The binder, an antibody Fv, covers a largely helical surface of a bacterial corrinoid adenosyltransferase. The heavy chain lies against an acidic helix, while the light chain spans a neighbouring helix and an exposed loop. All structures and effects on binding described here come from a prediction model, and none has been measured.

Target sequence: MKIYTKTGDKGTTSLLGGERVFKDDQRLNAYGTVDELNSLLGLAAAEIENPELLEVLRGIQAELFEVGVDLATPADSKVKIDRFDTAKAERLESLIDKFEERLPVLKNFILPGGSRAGALLHYARTVCRRAERETAALMKTVEIKNPVLVYLNRLSDLLFVLARYCNKIDGAPEIIWKK

Starting design: VH: EVQLVESGGGLIQPGGSLRLSCVVSGFTFSAYAMSWIRQAPGKGLEWVSVIYVAGKTYYADSVKGRFTISRDSSQNTLYLQMNSLRAEDTAVYYCARGRWLLEAWGQGTLVTVSS VL: DIQMTQSPSPLSASVGDRVTITCQASQDIFTKLNWYQQKPGKAPKLLIHDAYYLYAGVPSRFSGSGSGTDFTFTISSLQPEDIATYYCQQYIFLPYTFGGGTKVEIK

Folding the sequences together gives this model.
């Protein structure tokens, strides 16, 4: 599967089976940010020994490959793919509730940071939010119900909760932001 | 397909007790957090309580210590035990699936607290 | 507790009008805000989550925007079936408080 090929000074790219895709810096940015996020999750996983967390993160990494394929394939492309499934966002919602239940209720904002794993997941959260913004810019209003957007939105919330959970199991205190 | 049906409302005197039930179907009850929301006649929505999947609970300050949320997953039923009822507890009580995303709501059951 | 202030309340408009409802939070809630519709005598329905995203099955004439403390809900072309009260709700910190509601009527 080809992700990118250069076609000279016109700046066009070829995605998924040679289908010509507009030179669209926004599409390339969104895809690239999802790839960056996926690599960052791999880095965070390297700092984690907890098997439950590793299983969750690896599942998300597999799903981010599917997000990437969906982003690389315009809605009017002649290359046929299975489009990203809305049920995956619902699974993220379930995971958010599962891990948040194990955490003390927040009544104040917290500073991002903590253990190495917690800090990396806080960083991943912010990269995920950038991917969401770039994907939203790509889609415009005509595709408001895009499953990829909802998935990235839920994923940033899950990464916040997982960062907090990593800090808890690693014994790193959370620092309250004081106004 | 998702259904939530509340029951157990009625007229009660101040200081009395009621237990509300919410029977659910069309989803895996044990996999979701569940909430109670109330609405006084002619007024807006007020968050009351939530129960998480593993049973952790939270309450609005106005009902804390008087109300208890619980669930019986074997009966697909959410409960709200309401003790020491006050006139300001008069409302339609809704059960809803979820915590931060209230995706599905029952039709509500009316509780009237009056002398 | 985070206070949620809605305006206008009530609101009258004609079929086909663009309707705008605002919701102001007493502190920064980022985008952690939902919009609900409640038709007379019925339970509320979720319309919009995380300030922007339409819930499944919600018509595209509904939209939301905003972040921080100021949020907007819009019906691009009011239909007779849109007669309802609309509520915002923040979900950044417990308790997850609602706005006071905006009743929309057809004149």
């Amino acid at each position: 599967m080809k992700i990118y090929t250069k076609t000279g000074d016109k700046g066009t790219t070829s995605l998924l089976g040679g289908e010509r895709v507009f030179k669209d810096d926004q599409r390339l940015n969104a895809y690239g940010t999802v790839d960056e996020l996926n690599s960052l999750l791999g880095l965070a996983a390297a700092e984690i020994e907890n098997p439950e967390l590793l299983e969750v993160l690896r599942g998300i990494q597999a799903e981010l490959f599917e997000v990437g394929v969906d982003l690389a394939t315009p809605a009017d492309s002649k290359v046929k793919i299975d489009r990203f499934d809305t049920a995956k966002a619902e699974r993220l919602e379930s995971l958010i509730d599962k891990f948040e239940e194990r955490l003390p209720v927040l009544k104040n904002f917290i500073l991002p940071g903590g253990s190495r794993a917690g800090a990396l997941l806080h960083y991943a959260r912010t990269v995920c939010r950038r991917a969401e913004r770039e994907t939203a810019a790509l889609m415009k209003t005509v595709e408001i119900k895009n499953p990829v957007l909802v998935y990235l939105n839920r994923l940033s919330d899950l990464l916040f909760v997982l960062a907090r959970y990593c800090n808890k199991i690693d014994g790193a205190p959370e620092i309250i932001w004081k106004k | 397909e998702v259904q939530l049906v509340e029951s157990g409302g009625g007229l009660i005197q101040p200081g009395g007790s009621l237990r509300l039930s919410c029977v659910v179907s069309g989803f895996t009850f044990s996999a979701y957090a569940m909430s109670w929301i109330r609405q006084a006649p002619g007024k807006g929505l007020e968050w009351v309580s939530v129960i998480y999947v593993a049973g952790k609970t939270y309450y609005a300050d106005s009902v804390k210590g008087r109300f208890t949320i619980s669930r019986d997953s074997s009966q697909n039923t959410l409960y709200l035990q309401m003790n020491s009822l006050r006139a300001e507890d008069t409302a339609v009580y809704y059960c809803a699936r979820g915590r931060w995303l209230l995706e599905a709501w029952g039709q509500g059951t009316l509780v009237t607290v009056s002398s | 507790d985070i206070q949620m202030t809605q305006s206008p309340s009530p609101l009258s408009a004609s079929v086909g009008d663009r309707v705008t409802i605002t919701c102001q939070a007493s502190q920064d809630i980022f985008t952690k805000l939902n919009w609900y519709q409640q038709k007379p005598g019925k339970a509320p329905k979720l319309l919009i989550h995380d300030a922007y995203y339409l819930y499944a099955g919600v018509p595209s004439r509904f939209s939301g925007s905003g972040s921080g403390t100021d949020f907007t809900f819009t019906i691009s072309s009011l239909q007779p079936e849109d007669i309802a009260t609309y509520y915002c709700q923040q979900y950044i910190f417990l308790p997850y408080t609602f706005g006071g509601g905006t009743k929309v009527e057809i004149k």

Numbering is sequential along each chain and follows no antibody scheme. Binder residues are marked heavy or light, and all others belong to the target. Each trial is compared with the template, the best design up to that point.

## Trial 1: heavy L101I

Heavy Leu101, in CDR-H3, only grazes Glu93 and Arg154. L101I is predicted to weaken binding greatly, and the template stays. The variant has no reliable pose, and such faint contacts do not explain so large a loss.

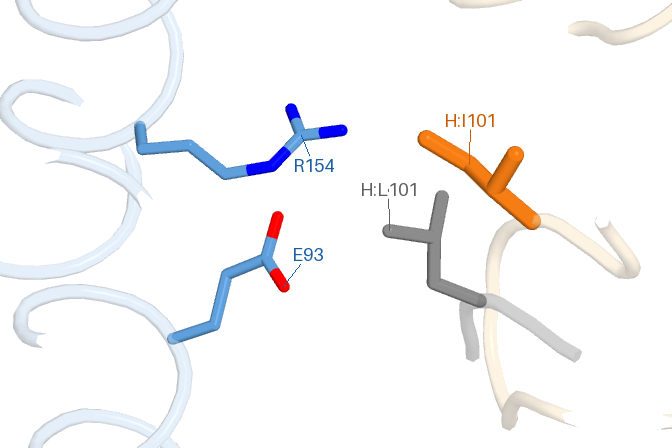
Heavy L101I near Glu93 and Arg154, with the old side chain gray, the new one orange and target residues blue. Here and below, any dashes link polar atoms that lie close in one sampled model; the text counts only contacts that most of the models share.

## Trial 2: light Y53W/L54H

In CDR-L2, light Tyr53 hydrogen-bonds to Glu132 and rests against Leu149 and Asn153, while light Leu54 meets Ile144 and Lys145. Y53W/L54H gives a large predicted loss and is dropped. The model cannot place this variant with confidence. Tryptophan lacks the hydroxyl and histidine is more polar than leucine, so either could be responsible.

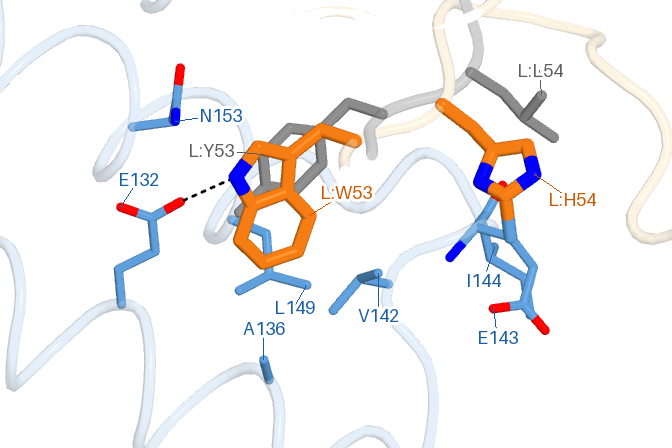
Light Y53W/L54H among target residues including Glu132, Ile144, Leu149 and Asn153.

## Trial 3: heavy A33V

Heavy Ala33, in CDR-H1, hardly reaches Asp97. A33V is predicted to strengthen binding and enters the template. The valine packs against Asp97, as heavy Tyr52 now does too, suggesting that the added methyl groups fill a small gap. Elsewhere, light Leu94 gains a backbone hydrogen bond to Lys107, and light Leu54 leaves Ile144.

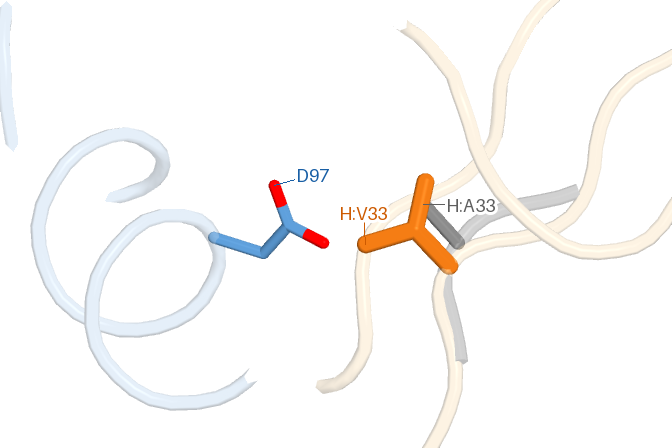
Heavy A33V beside Asp97.

## Trial 4: heavy R99Q/W100Y

In CDR-H3, heavy Arg99 forms salt bridges with Asp97 and Glu100, and heavy Trp100 hydrogen-bonds to Asp97 and lies against Glu93 and Arg154. R99Q/W100Y scores below the template and is set aside. The glutamine replaces both salt bridges with hydrogen bonds, the tyrosine turns to Glu100, and heavy Tyr52 loses contact with Asp97. The cost may lie in this rearrangement, but it cannot be assigned to one change.

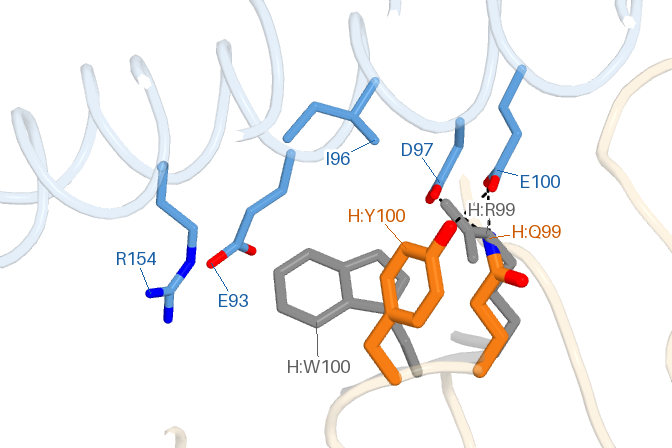
Heavy R99Q/W100Y with Glu93, Ile96, Asp97, Glu100 and Arg154.

## Trial 5: heavy A54G/E103R

Heavy Ala54, in CDR-H2, binds Glu101 through its backbone, and heavy Glu103, in CDR-H3, sits near the like-charged Glu93. A54G/E103R is predicted to stabilize the complex, and both changes are carried forward. The glycine keeps the backbone bond, though heavy Val53 loses its own. The arginine forms salt bridges with Glu90 and Glu93. Turning repulsion into attraction plausibly outweighs its closeness to Arg154, although this trial does not separate the two changes.

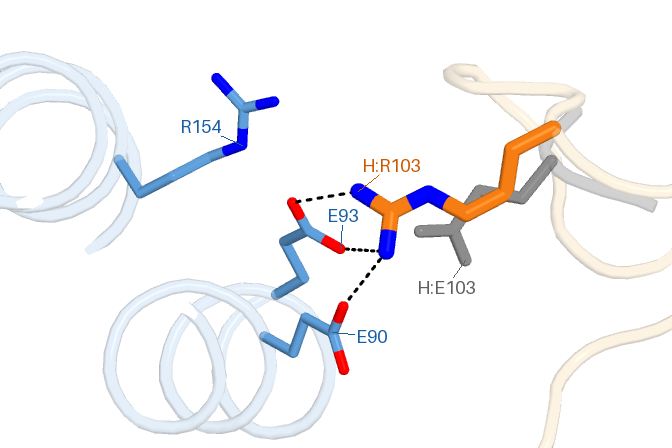
Heavy E103R with Glu90, Glu93 and Arg154.

## Trial 6: heavy Y52K/light F93Y

Heavy Tyr52, in CDR-H2, rests on Asp97 and Glu101, and light Phe93, in CDR-L3, lies along the loop from Leu106 to Phe109. The pair is predicted to be strongly deleterious and is not kept. No dependable pose emerges. Losing the heavy-chain ring or adding a hydroxyl against the loop could each disturb the packing.

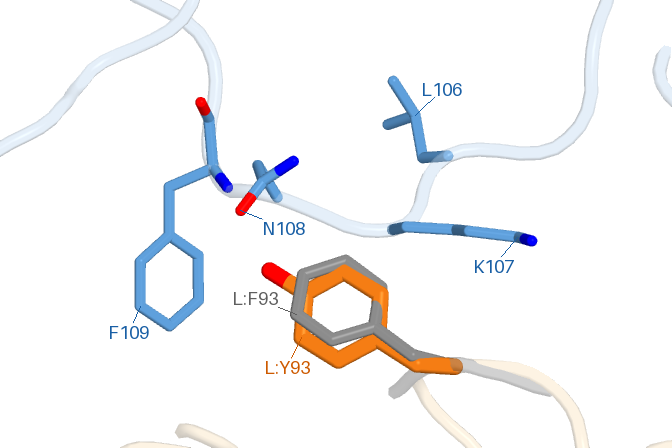
Light F93Y, laid onto the template's pose, beside Leu106, Lys107, Asn108 and Phe109.

## Trial 7: heavy A31D

Heavy Ala31, in CDR-H1, has no persistent contact with the target. A31D is predicted to be neutral, leaving the template unchanged. The aspartate also finds no partner, so its charge is probably too far from the acidic helix to matter.

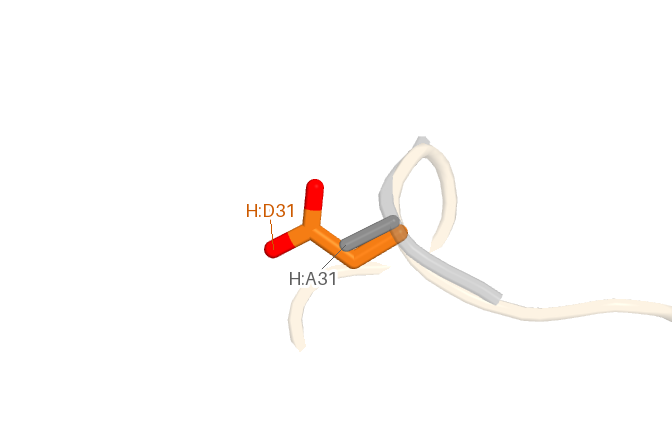
Heavy A31D, with no target residue close enough to be drawn.

## Trial 8: heavy V33Y/Y52N

Heavy Val33 and heavy Tyr52 both press on Asp97, and the latter also covers Glu101. V33Y/Y52N scores far below the template, which is retained. The new tyrosine still meets Asp97, but the asparagine reaches only Glu101, and heavy Gly55 and Lys56 lose their hydrogen bonds to that glutamate. Added bulk at heavy 33, lost bulk at heavy 52, or both may unseat CDR-H2.

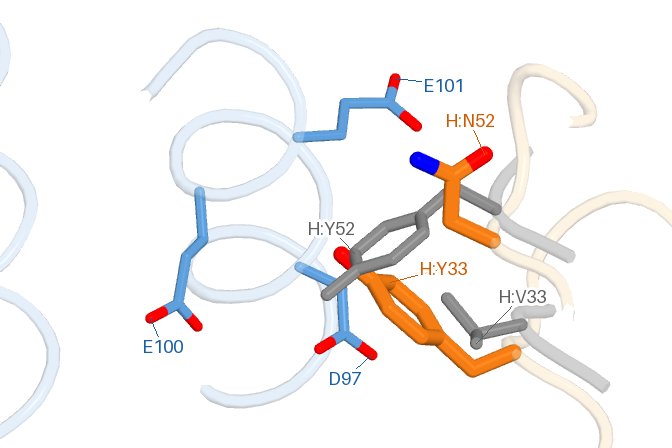
Heavy V33Y/Y52N facing Asp97, Glu100 and Glu101.

## Trial 9: heavy Y52D

Heavy Tyr52, which spans Asp97 and Glu101, now changes alone. Y52D brings a predicted loss and is discarded. The aspartate misses Asp97 and puts a negative charge against Glu101. Heavy Val53 regains its backbone bond to Glu101, but heavy Gly55 and Lys56 again lose theirs. That both short replacements accompany this loss suggests that a large side chain helps position the loop, with repulsion a possible further cost here.

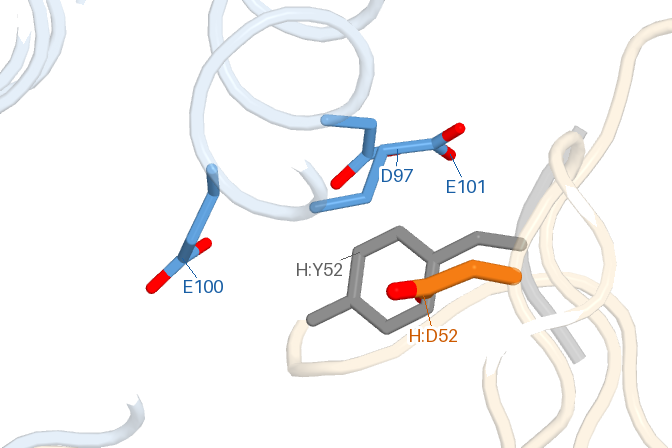
Heavy Y52D facing Asp97, Glu100 and Glu101.

## Trial 10: heavy G55S/R99S

Heavy Gly55 makes a backbone hydrogen bond to Glu101, and heavy Arg99 pairs with Asp97 in the current template. G55S/R99S scores level with the template and is not adopted. Heavy Ser55 preserves the backbone bond, while heavy Ser99 only brushes Asp97. The salt bridge thus appears dispensable, perhaps offset by new packing of heavy Trp100 on Ile96 and light His49 on Arg154.

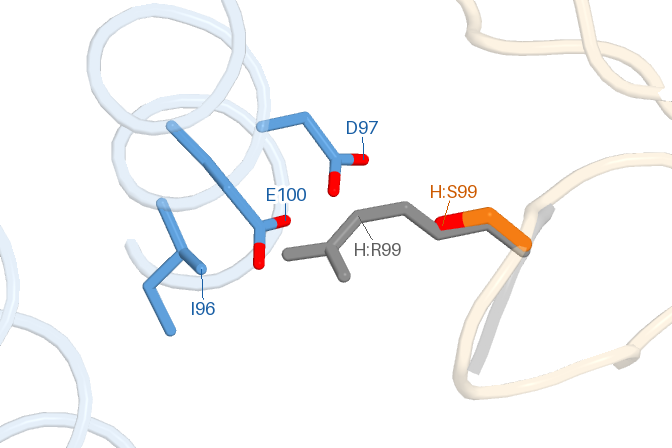
Heavy R99S near Ile96, Asp97 and Glu100.

## Trial 11: heavy L101I/light T31N

Heavy Leu101 lightly touches Glu93 and Arg154, and light Thr31, in CDR-L1, has no steady partner. The combination yields a predicted gain and becomes the template. The asparagine hydrogen-bonds to Asn153, while the isoleucine remains marginal. Heavy Trp100 shifts from Glu93 toward Ile96 and Asp157, and heavy Lys56 loses a bond to the Glu101 backbone. The new amide contact is a plausible source of the gain. However, L101I alone gave a large predicted loss in the starting design, so its effect may depend on light T31N or on the intervening changes.

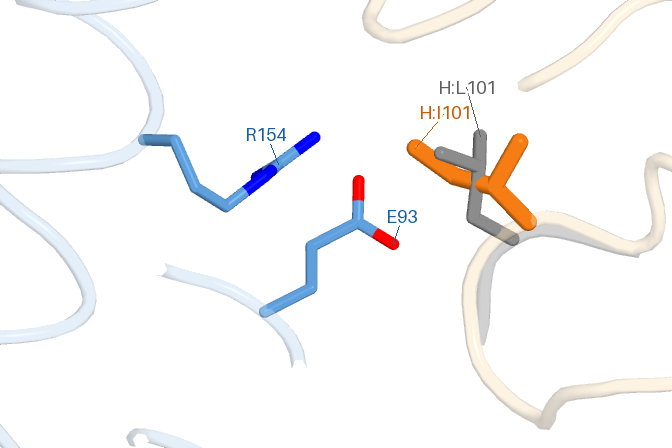
Heavy L101I near Glu93 and Arg154.

## Trial 12: heavy G54A

Heavy Gly54 holds Glu101 by a backbone hydrogen bond. G54A, which restores the starting residue, is predicted to leave binding unchanged, so the glycine stays. Alanine makes the same bond, and its methyl group seems immaterial. This points to heavy E103R as the likelier source of the gain in trial 5.

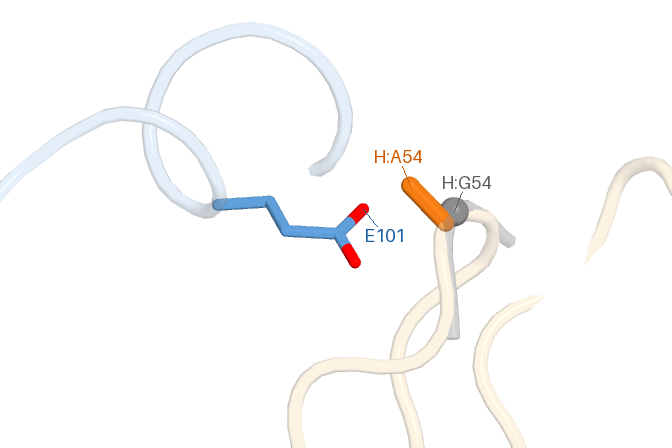
Heavy G54A beside Glu101.

## Trial 13: heavy Y58H/W100S

Heavy Tyr58, in CDR-H2, leans on Val105, and heavy Trp100 contacts Ile96, Arg154 and Asp157. Y58H/W100S is predicted to be neutral and is not carried forward. The histidine scarcely meets Val105, and the serine has no lasting contact. The contacts do not explain why so much lost packing costs so little, but neither ring appears essential in this template.

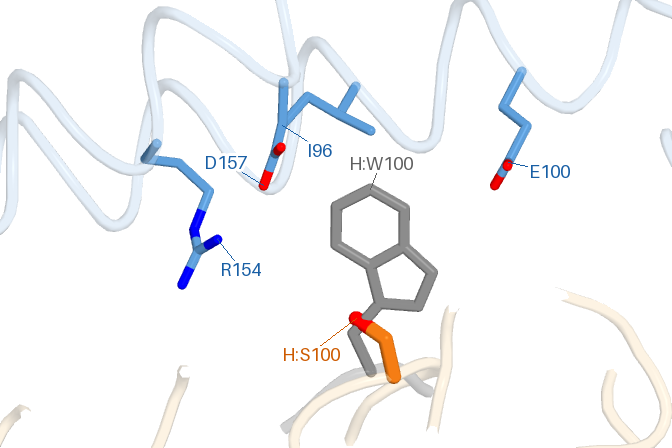
Heavy W100S with Ile96, Glu100, Arg154 and Asp157.

## Trial 14: light Y52N/F93A

Light Tyr52, in CDR-L2, skims Glu132 and Glu143, whereas light Phe93 packs along Leu106, Lys107, Asn108 and Phe109. Y52N/F93A is predicted to destabilize the complex severely, and the template stands. Neither new residue holds a contact, and light Ile92 also loses Phe109. Removing the phenyl ring is the likelier cause, given its more extensive packing, though it is not tested alone.

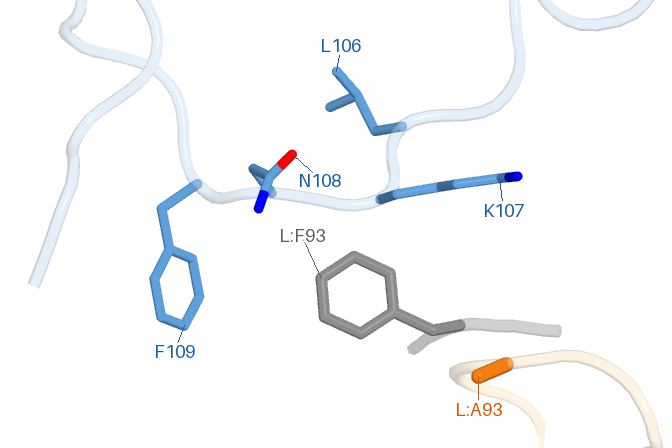
Light F93A beside Leu106, Lys107, Asn108 and Phe109.

## Trial 15: heavy Y52R/light F93L

Heavy Tyr52 covers Asp97 and Glu101, and light Phe93 covers the loop from Leu106 to Phe109. Changing both gives a large predicted loss, so neither change is kept. The arginine retains the packing and adds salt bridges with Asp97 and Glu100, and heavy Arg97 pairs with Glu90. The leucine, however, keeps only a faint contact with Leu106. The new charge pairs probably cannot repay the lost loop packing, although the arginine may carry its own cost.

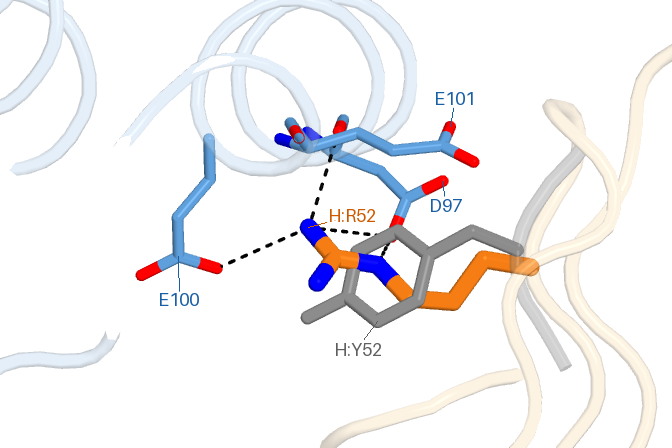
Heavy Y52R facing Asp97, Glu100 and Glu101.

## What the target favors

The best design is the template from trial 11, carrying heavy A33V/A54G/L101I/E103R and light T31N. It scores far above the starting design, and its interface is modelled with confidence.

Final design: VH: EVQLVESGGGLIQPGGSLRLSCVVSGFTFSAYVMSWIRQAPGKGLEWVSVIYVGGKTYYADSVKGRFTISRDSSQNTLYLQMNSLRAEDTAVYYCARGRWILRAWGQGTLVTVSS VL: DIQMTQSPSPLSASVGDRVTITCQASQDIFNKLNWYQQKPGKAPKLLIHDAYYLYAGVPSRFSGSGSGTDFTFTISSLQPEDIATYYCQQYIFLPYTFGGGTKVEIK

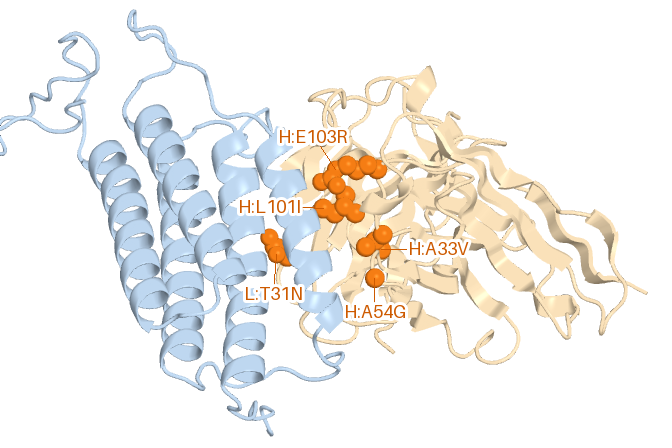
The final complex, with the target pale blue, the binder pale orange and side chains that differ from the start as orange spheres.

On the acidic helix, the predictions favor a compact valine at heavy 33 against Asp97, tyrosine at heavy 52 beside the CDR-H2 backbone that binds Glu101, and a positive side chain at heavy 103 facing Glu90 and Glu93. On the light chain, they favor phenylalanine at 93 along the Leu106–Phe109 loop, an amide at 31 for Asn153, and retaining Tyr53 and Leu54, although this evidence comes from paired changes. Heavy 31, 54, 55, 58, 99 and 100 each tolerate at least one substitution, so a visible contact is not always a necessary one.

The predictions argue against acidic side chains facing the acidic helix and against giving up the rings at heavy 52 and light 93, even when new salt bridges come in exchange.